The starting design was a 92-residue minibinder, modelled with three of its helices against strands and loops of a putative eukaryotic cilia- and flagella-associated protein 20.

Target sequence: MFRNTFHTGFLSIYYAVGSKPLQIWDVQAKDGTVEPTTDQDLESTVLAIQGANISTTLISCPSDSHKTLGIKLPWIVFLVKNLDEHFSLEIEILDDKKYRRRFRASTFQASTRVASNICTMPLKLEAGWNQIKFNLDEFCSRAYGTHFSEALRVTVNANCRLRRVYFCDKSYTEAELPGEFKLFRVVRSEENIQRDVAAAAEGDGGQECDVEEEQLSE

Starting design: GKKIRIIKSKRANEILKKIKKTKSKNKQLVYIDKLADESDDFDDAILFRDKNGKVLLKLTFEEILDTFSASKKIQKLLSKHKDVTVVVVKKN

Computed backbone of the complex, before any changes:
């Protein structure tokens, strides 16, 4: 899907305030709901993915089950709000040995388990909004001794509010992010420019490990 | 030379009882995750059997670790059968 697309360091596959944010996504809401809503903390649109059965309430990209993303950027970032309920996400990748590997992170899991084609791991969310950063190449090397080649599919299950899903070439601090990727919209004023400079000095540092999360201020 | 051992695990059957009792689909995922601990080698499997020993469902190591898919299969099985037990199959 994206193999022939120029990648400039960032590639967004979901953004809640876009014109058709789910255009490339398959939506399954059998035992729940998948609906845009206004989040009071962000004062902006997010996607509410909620259900009593997290396995059957989800969005998955690409929408066509026979297609793959083909994204070669090794970092994936999720901006999600913790709803204090069980939550799960999954990324399927192709490694440099041509194996398909599925990495699932779930709040209901206690320990990491590795099989030949799936690796499942615990996910711990902080209260409020989280920035979940995954180094997919590190996942491949730690779980299988191989290297990331490309992402094939991303799935986000209940229960969360989702703002953005994007790929990038490295871990970026909040100050280094382009304004469109920040949790809050960029306002063109000297006061906001000065605040962004101060935030860069404090930094949301890149996190290295299988599962990382970071609570965003603001 | 591959030996197949069938192990009647008391712990696995205790976990199955908890799966049968809980009404919460998400709590069932917690118990299915614990059931996966009974299968610790690539060649292992978990068999769900009726009271006569007939295999109703087989989940390989890979299949039980995919808890969402495994949950769907276990739920379908339990909706059709009342006297289900589990055994663990191990290969040497």
């Amino acid at each position: 899907m994206f193999r022939n697309t120029f990648h400039t360091g960032f590639l967004s596959i979901y953004y809640a305030v876009g014109s058709k944010p789910l255009q490339i996504w398959d939506v399954q809401a059998k035992d729940g709901t998948v609906e845009p809503t206004t989040d009071q903390d962000l004062e902006s649109t997010v996607l509410a993915i909620q259900g009593a059965n997290i396995s059957t309430t989800l969005i998955s990209c690409p929408s066509d089950s026979h297609k793959t993303l083909g994204i070669k950027l090794p970092w994936i970032v999720f901006l999600v709000k913790n709803l204090d309920e069980h939550f799960s996400l999954e990324i399927e990748i192709l490694d440099d040995k041509k194996y398909r590997r599925r990495f699932r992170a779930s709040t209901f899991q206690a320990s990491t388990r590795v099989a030949s084609n799936i690796c499942t791991m615990p996910l711990k969310l902080e209260a409020g909004w989280n920035q979940i950063k995954f180094n997919l190449d590190e996942f491949c090397s730690r779980a299988y001794g191989t290297h990331f080649s490309e992402a094939l599919r991303v799935t986000v299950n209940a229960n969360c509010r989702l703002r953005r899903v994007y790929f990038c070439d490295k871990s970026y601090t909040e100050a280094e992010l382009p304004g469109e990727f920040k949790l809050f919209r960029v306002v063109r004023s000297e006061e906001n420019i000065q605040r962004d400079v101060a935030a860069a000095a404090e930094g949301d540092g890149g996190q290295e490990c299988d599962v990382e999360e970071e609570q965003l201020s603001e | 030379g591959k030996k197949i051992r069938i192990i009647k695990s008391k712990r696995a059957n205790e976990i199955l009882k908890k799966i049968k009792k809980t009404k919460s689909k998400n709590k069932q995922l917690v118990y299915i995750d614990k059931l996966a601990d009974e299968s610790d080698d690539f060649d292992d499997a978990i068999l769900f059997r009726d009271k006569n020993g007939k295999v109703l469902l087989k989940l390989t190591f890979e299949e039980i670790l995919d808890t969402f898919s495994a949950s769907k299969k276990i739920q379908k099985l339990l909706s059709k059968h009342k006297d289900v037990t589990v055994v663990v199959v191990k290969k040497n």

Every structure here was computed, and every change in binding was a prediction rather than a measurement.

On the binder's helix 2, K25 rested against the target's N53, N26 hydrogen-bonded to the backbone of its A52 and I54, and L29 covered its I54 and F108. Farther along, binder residues D33 and D37 formed salt bridges with target R113. Helix 3 laid F61, E62 and L65 around the target's A115, with E62 also hydrogen-bonding to target S116 and N117. In the following loop, the binder's D66 paired with target R102 and R104. Helix 4 set T67 against target F108, and F68 among target I54, S55, S88, R104 and F108.

The first round tried F68H. Taken alone, this variant was predicted to bind far less tightly than the starting design. Histidine is smaller and more polar than the phenylalanine that had nestled against the target's I54 and F108. Losing that nonpolar contact may have been costly in this background, but the variant could not be placed reliably enough to tell.

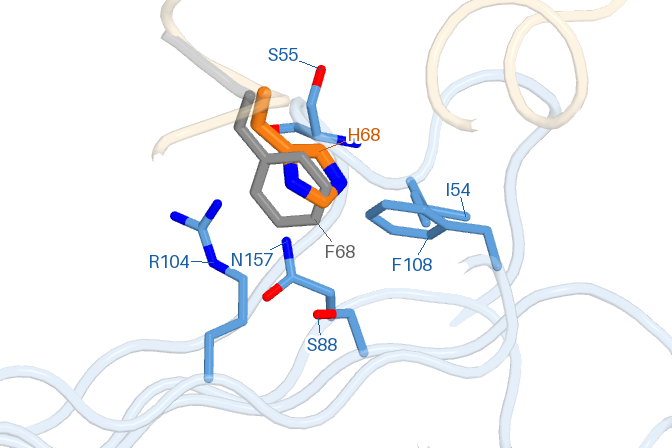
F68H laid onto the earlier pose near target I54, S55 and F108, with the old side chain gray, the new one orange and target residues blue. Throughout, dashed lines are the polar contacts of just the one model drawn; the text goes by what most predictions agree on, which may be fewer bonds.

For the E62D+F68S variant, predicted affinity declined steeply. One edit shortened the acid that had reached the target's S116 and N117, and the other removed the ring beside its I54 and F108. No trustworthy pose emerged, and either loss could have been responsible.

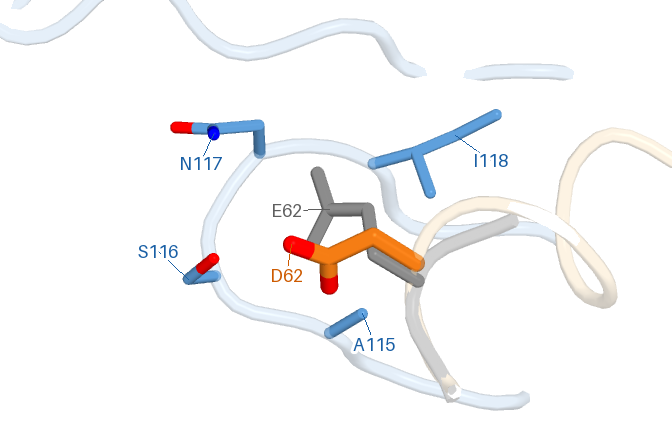
E62D laid onto the earlier pose, near target A115, S116 and N117.

F61Y, in the next round, looked like an improvement in predicted binding. Tyrosine kept the helix 3 contact with the target's A115 and added a hydrogen bond to the backbone of its V114. The likely lesson was that a hydroxyl can pick up a nearby polar partner while the ring goes on doing its old job. The F61Y variant became the best design so far.

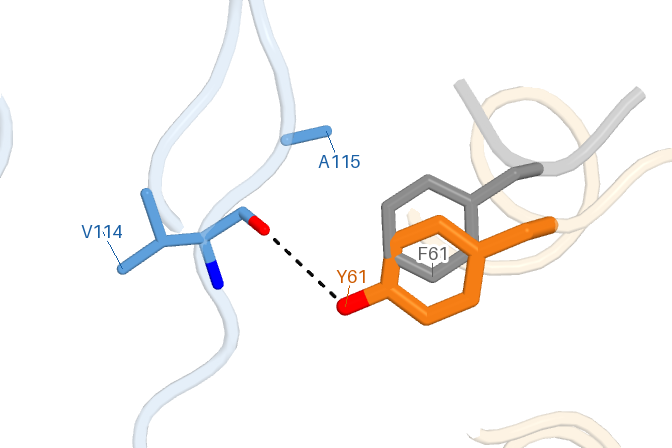
F61Y beside target V114 and A115.

With E62V+L65Q in place, the target was predicted to be engaged far worse than by the best design so far. Valine could not make the glutamate's side-chain hydrogen bonds to target S116, while glutamine put a polar amide where leucine had lain against target R113, A115 and T120. Both were plausible costs, though the variant's placement was too uncertain to check them.

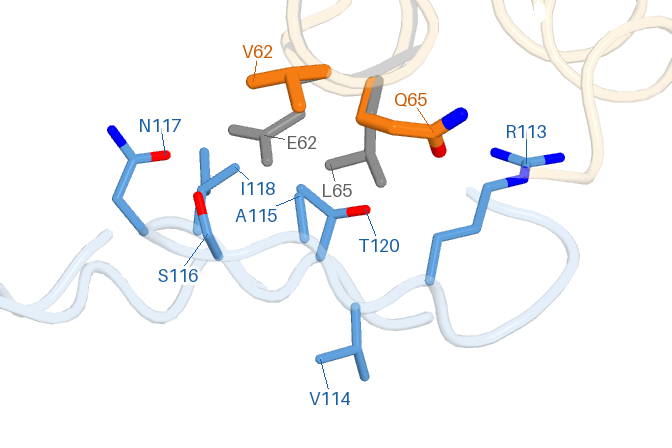
E62V+L65Q laid onto the earlier pose, along target R113 to I118 and T120.

Against the target, N26I made for a worse binder in the prediction. In the best design so far, this asparagine only grazed the target's G51 to I54, H86 and N159. Isoleucine settled against target I54 and H86, but the binder's D33 lost a hydrogen bond to the backbone of target A110, and its T67 left target F108. The new nonpolar contact apparently did not pay for the disturbance elsewhere.

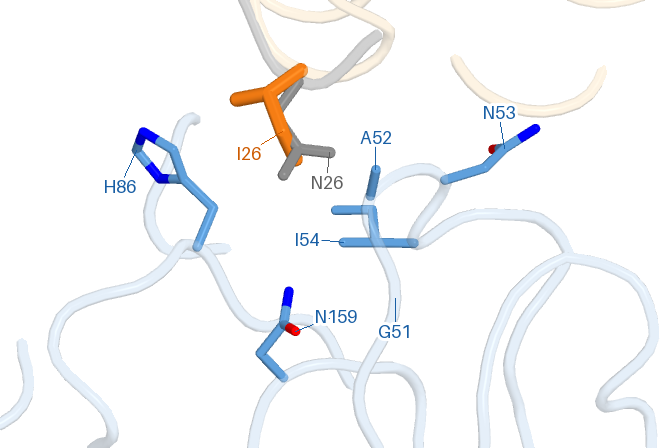
N26I near target A52, N53, I54 and H86.

Taken alone, the L65F variant was expected to bind about as tightly as the best design so far. The ring kept leucine's contacts with target R113 and A115 and traded target T120 for V114. This part of helix 3 seemed to have room for a larger hydrophobic group without rewarding it, and leucine stayed.

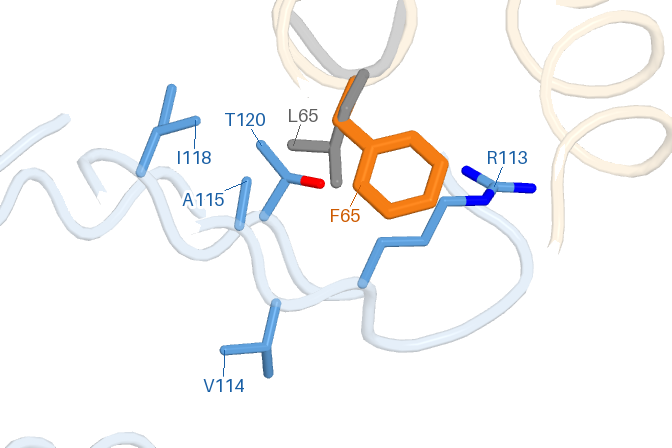
L65F near target R113, V114, A115 and T120.

For the K25L+A36G variant, computed affinity held roughly steady. Leucine leaned on the target's N53 as lysine had, and glycine, like alanine, merely brushed its R113. Little changed at the interface, which suggested that the lysine's charge mattered little. Neither edit was kept.

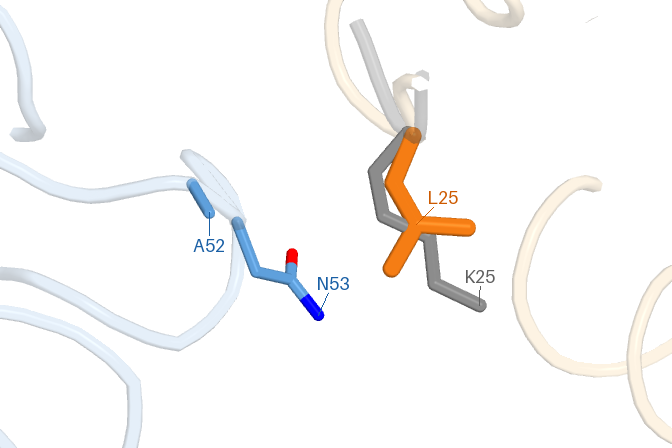
K25L beside target A52 and N53.

The F42D+F68H mutant looked like a step forward in predicted binding. In a binder loop, F42 had made no lasting contact with the target, whereas aspartate hydrogen-bonded to its S116. Histidine at 68 stayed against target I54, S55 and F108 and gained hydrogen bonds to S55 and S88, as suits a polar ring beside serine hydroxyls. The binder's L65 added a backbone hydrogen bond to target R104, while D33 and E62 gave up some backbone-mediated bonds.

F68H had fared very badly on its own, but now it had both D42 and Y61 for company. Its effect may have depended on that setting, or D42 may have supplied the gain. Both edits joined F61Y in the best design so far.

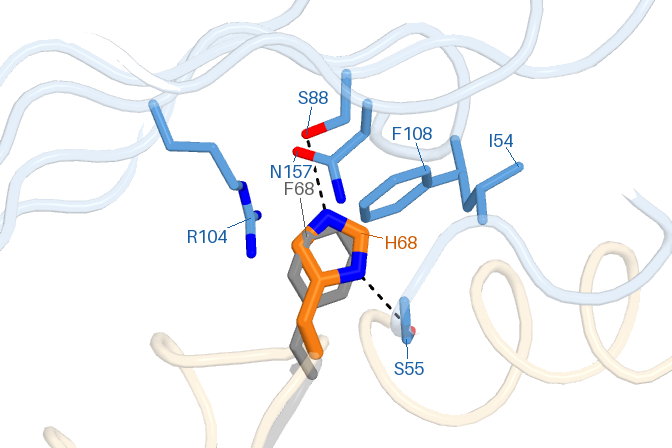
F68H among target I54, S55, S88 and F108.

With D33N+H68D in place, modelled binding was weaker than for the best design so far. Asparagine still hydrogen-bonded to the target's R113 but could not form a salt bridge. Aspartate at 68 found one with target R104, yet lost the ring's contacts with I54 and F108 and its hydrogen bond to S88. A new charge pair was apparently too little to offset the combined losses.

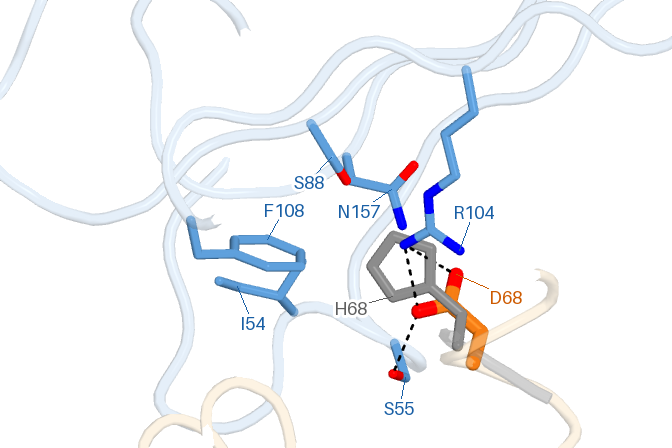
H68D near target I54, S55, S88, R104 and F108.

L29N+D42T made for a much worse binder by prediction. Asparagine hydrogen-bonded to the target's S55 but abandoned the hydrophobic I54 and F108 that leucine had covered. Threonine at 42 lost the bond to target S116 and found no stable replacement. Uncovering a greasy patch and releasing the loop could each have hurt.

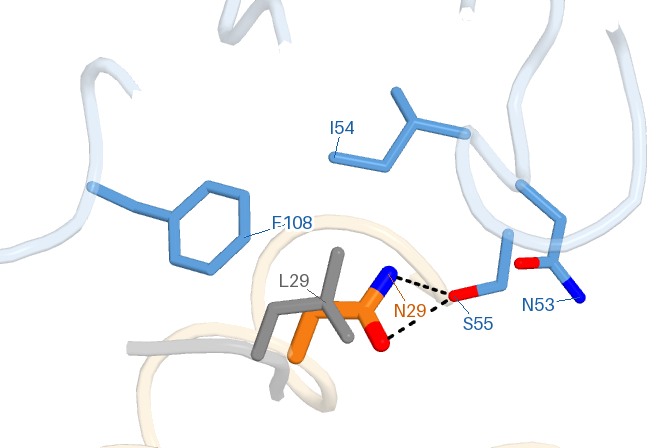
L29N near target I54, S55 and F108.

Taken as a whole, the N26S+D42R variant was predicted to bind far less tightly than the best design so far. By now N26 hydrogen-bonded to the backbone of target G51, A52 and I54, which a shorter serine might struggle to reach. Arginine put a long, positive side chain in place of the small acid bonded to target S116. With no dependable pose, these explanations remained conjecture.

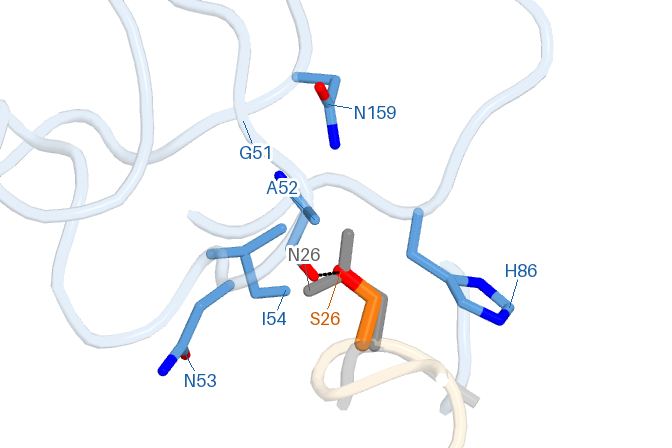
N26S laid onto the earlier pose, near target G51, A52, N53 and I54.

For the L65T+D66Y variant, expected affinity fell sharply. Threonine offered less nonpolar surface than the leucine spanning target R113, V114, A115 and I118, and tyrosine removed the charge that had paired with target R102. Again the binder had no convincing placement, and the two costs could not be separated.

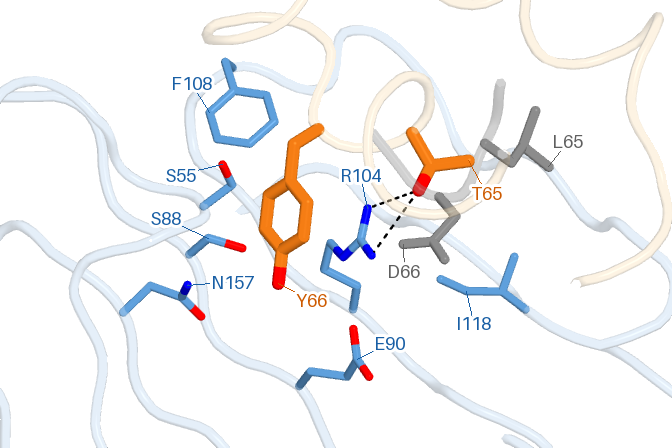
L65T+D66Y laid onto the earlier pose, near target R104, F108 and I118.

E62D, now tried by itself, looked like a step backward in the prediction. Aspartate kept the contacts with target A115 and N117 and even hydrogen-bonded to the N117 backbone. However, the binder's A36 slipped off target R113, and its L65 off target V114. The charge was unchanged, so the shorter reach may have shifted how the binder sat.

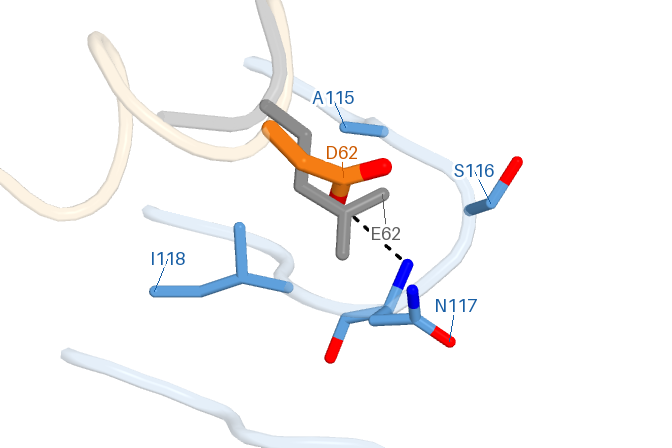
E62D near target A115, S116 and N117.

With K25A in place, the target was predicted to be engaged about as well as by the best design so far. Even alanine still touched the target's N53, and a few contacts gained elsewhere brought no clear benefit. As the earlier leucine had suggested, this position seemed to need neither length nor charge. The edit was not carried forward.

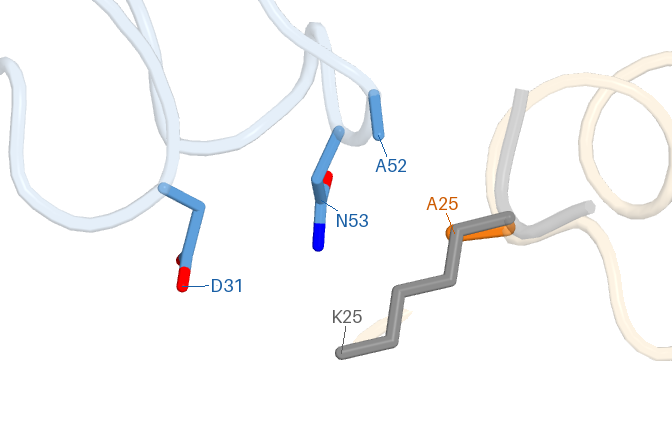
K25A beside target A52 and N53.

Against the target, E62T+L65F made for a far poorer binder as modelled. Threonine touched target A115 but no longer N117. Phenylalanine lost the contact with target I118 and the backbone bond to R104, and the binder's D42 let go of target S116. Since L65F had been neutral earlier, suspicion fell on the loss of glutamate, although the background had changed in between.

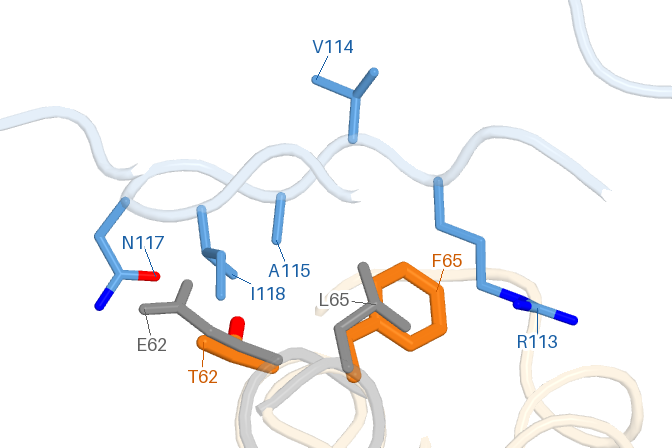
E62T+L65F with the old binder laid onto the new pose, near target R113, V114, A115, N117 and I118.

Taken together, D33H+K72H gave a variant expected to bind less tightly than the best design so far. Histidine at 33 lay against target F108, giving up the contact with Q109 and the salt bridge to R113. On helix 4, histidine at 72 did not sustain lysine's contacts with target S55 and T56. Mostly neutral and shorter than lysine, histidine seemed a poor stand-in at one or both positions.

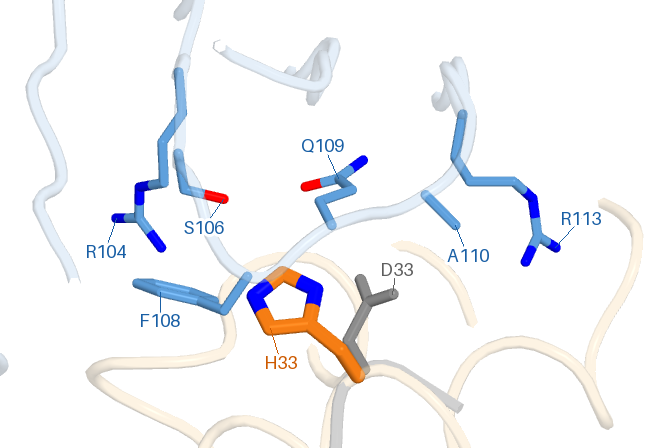
D33H near target F108, Q109 and R113.

For the L29F+H68A variant, predicted affinity dropped a long way. Phenylalanine retained the contacts with target I54 and F108 and also reached S55. Alanine touched only S55, losing histidine's hydrogen bonds and its fit against I54 and F108. The vacated space at 68 was the more obvious explanation, though crowding by the larger residue at 29 could not be excluded.

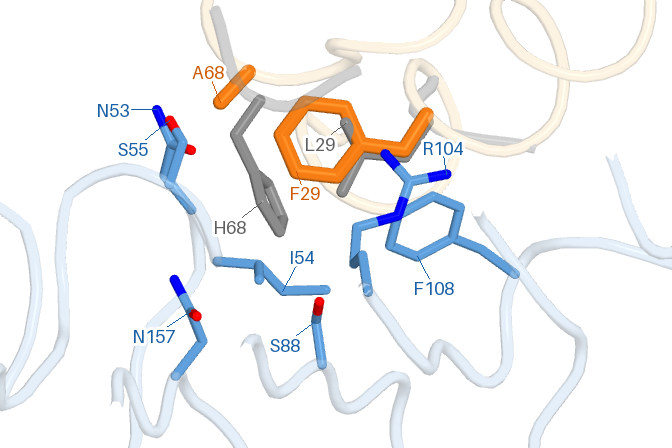
L29F+H68A near target I54, S55, S88 and F108.

The best design overall carried F42D+F61Y+F68H. It was predicted to bind far better than the starting design, with a confidently modelled interface.

Final design: GKKIRIIKSKRANEILKKIKKTKSKNKQLVYIDKLADESDDDDDAILFRDKNGKVLLKLTYEEILDTHSASKKIQKLLSKHKDVTVVVVKKN

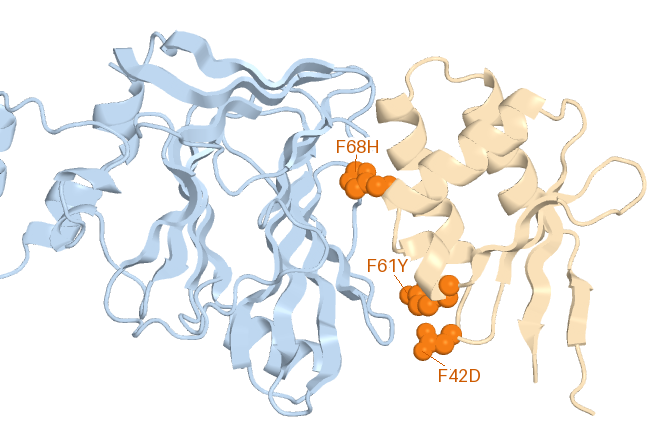
The whole final complex, with the target pale blue, the binder pale orange and the side chains that differ from the start as orange spheres.

The predictions favored a binder that covered the target's I54 and F108 while satisfying the polar groups around them. That meant leucine at binder position 29, asparagine at 26 for the neighboring target backbone, and a ring at 68. Histidine there bonded to the target's serines, but succeeded only alongside D42 and Y61. Every variant with serine, aspartate or alanine at 68 fared worse, though each carried a second edit.

Along the target's R113 to I118 stretch, the predictions favored a sizeable hydrophobic residue at binder position 65, full-length glutamate at 62, aspartate at 42 facing target S116, and tyrosine at 61. Tyrosine was the only gain isolated by a single edit, although its hydrogen bond to target V114 did not persist in the final model. The best design also kept acids at 33, 37 and 66 opposite the target's R113 and R102, while position 25 was forgiving.

The clearest things to avoid were shortening the binder's E62 and putting isoleucine in place of its N26. Paired edits also argued against polar residues at 29 or 65 and against removing the acids at 33, 42 or 66. A new hydrogen bond or salt bridge did not ensure better predicted binding when established contacts were lost along the way.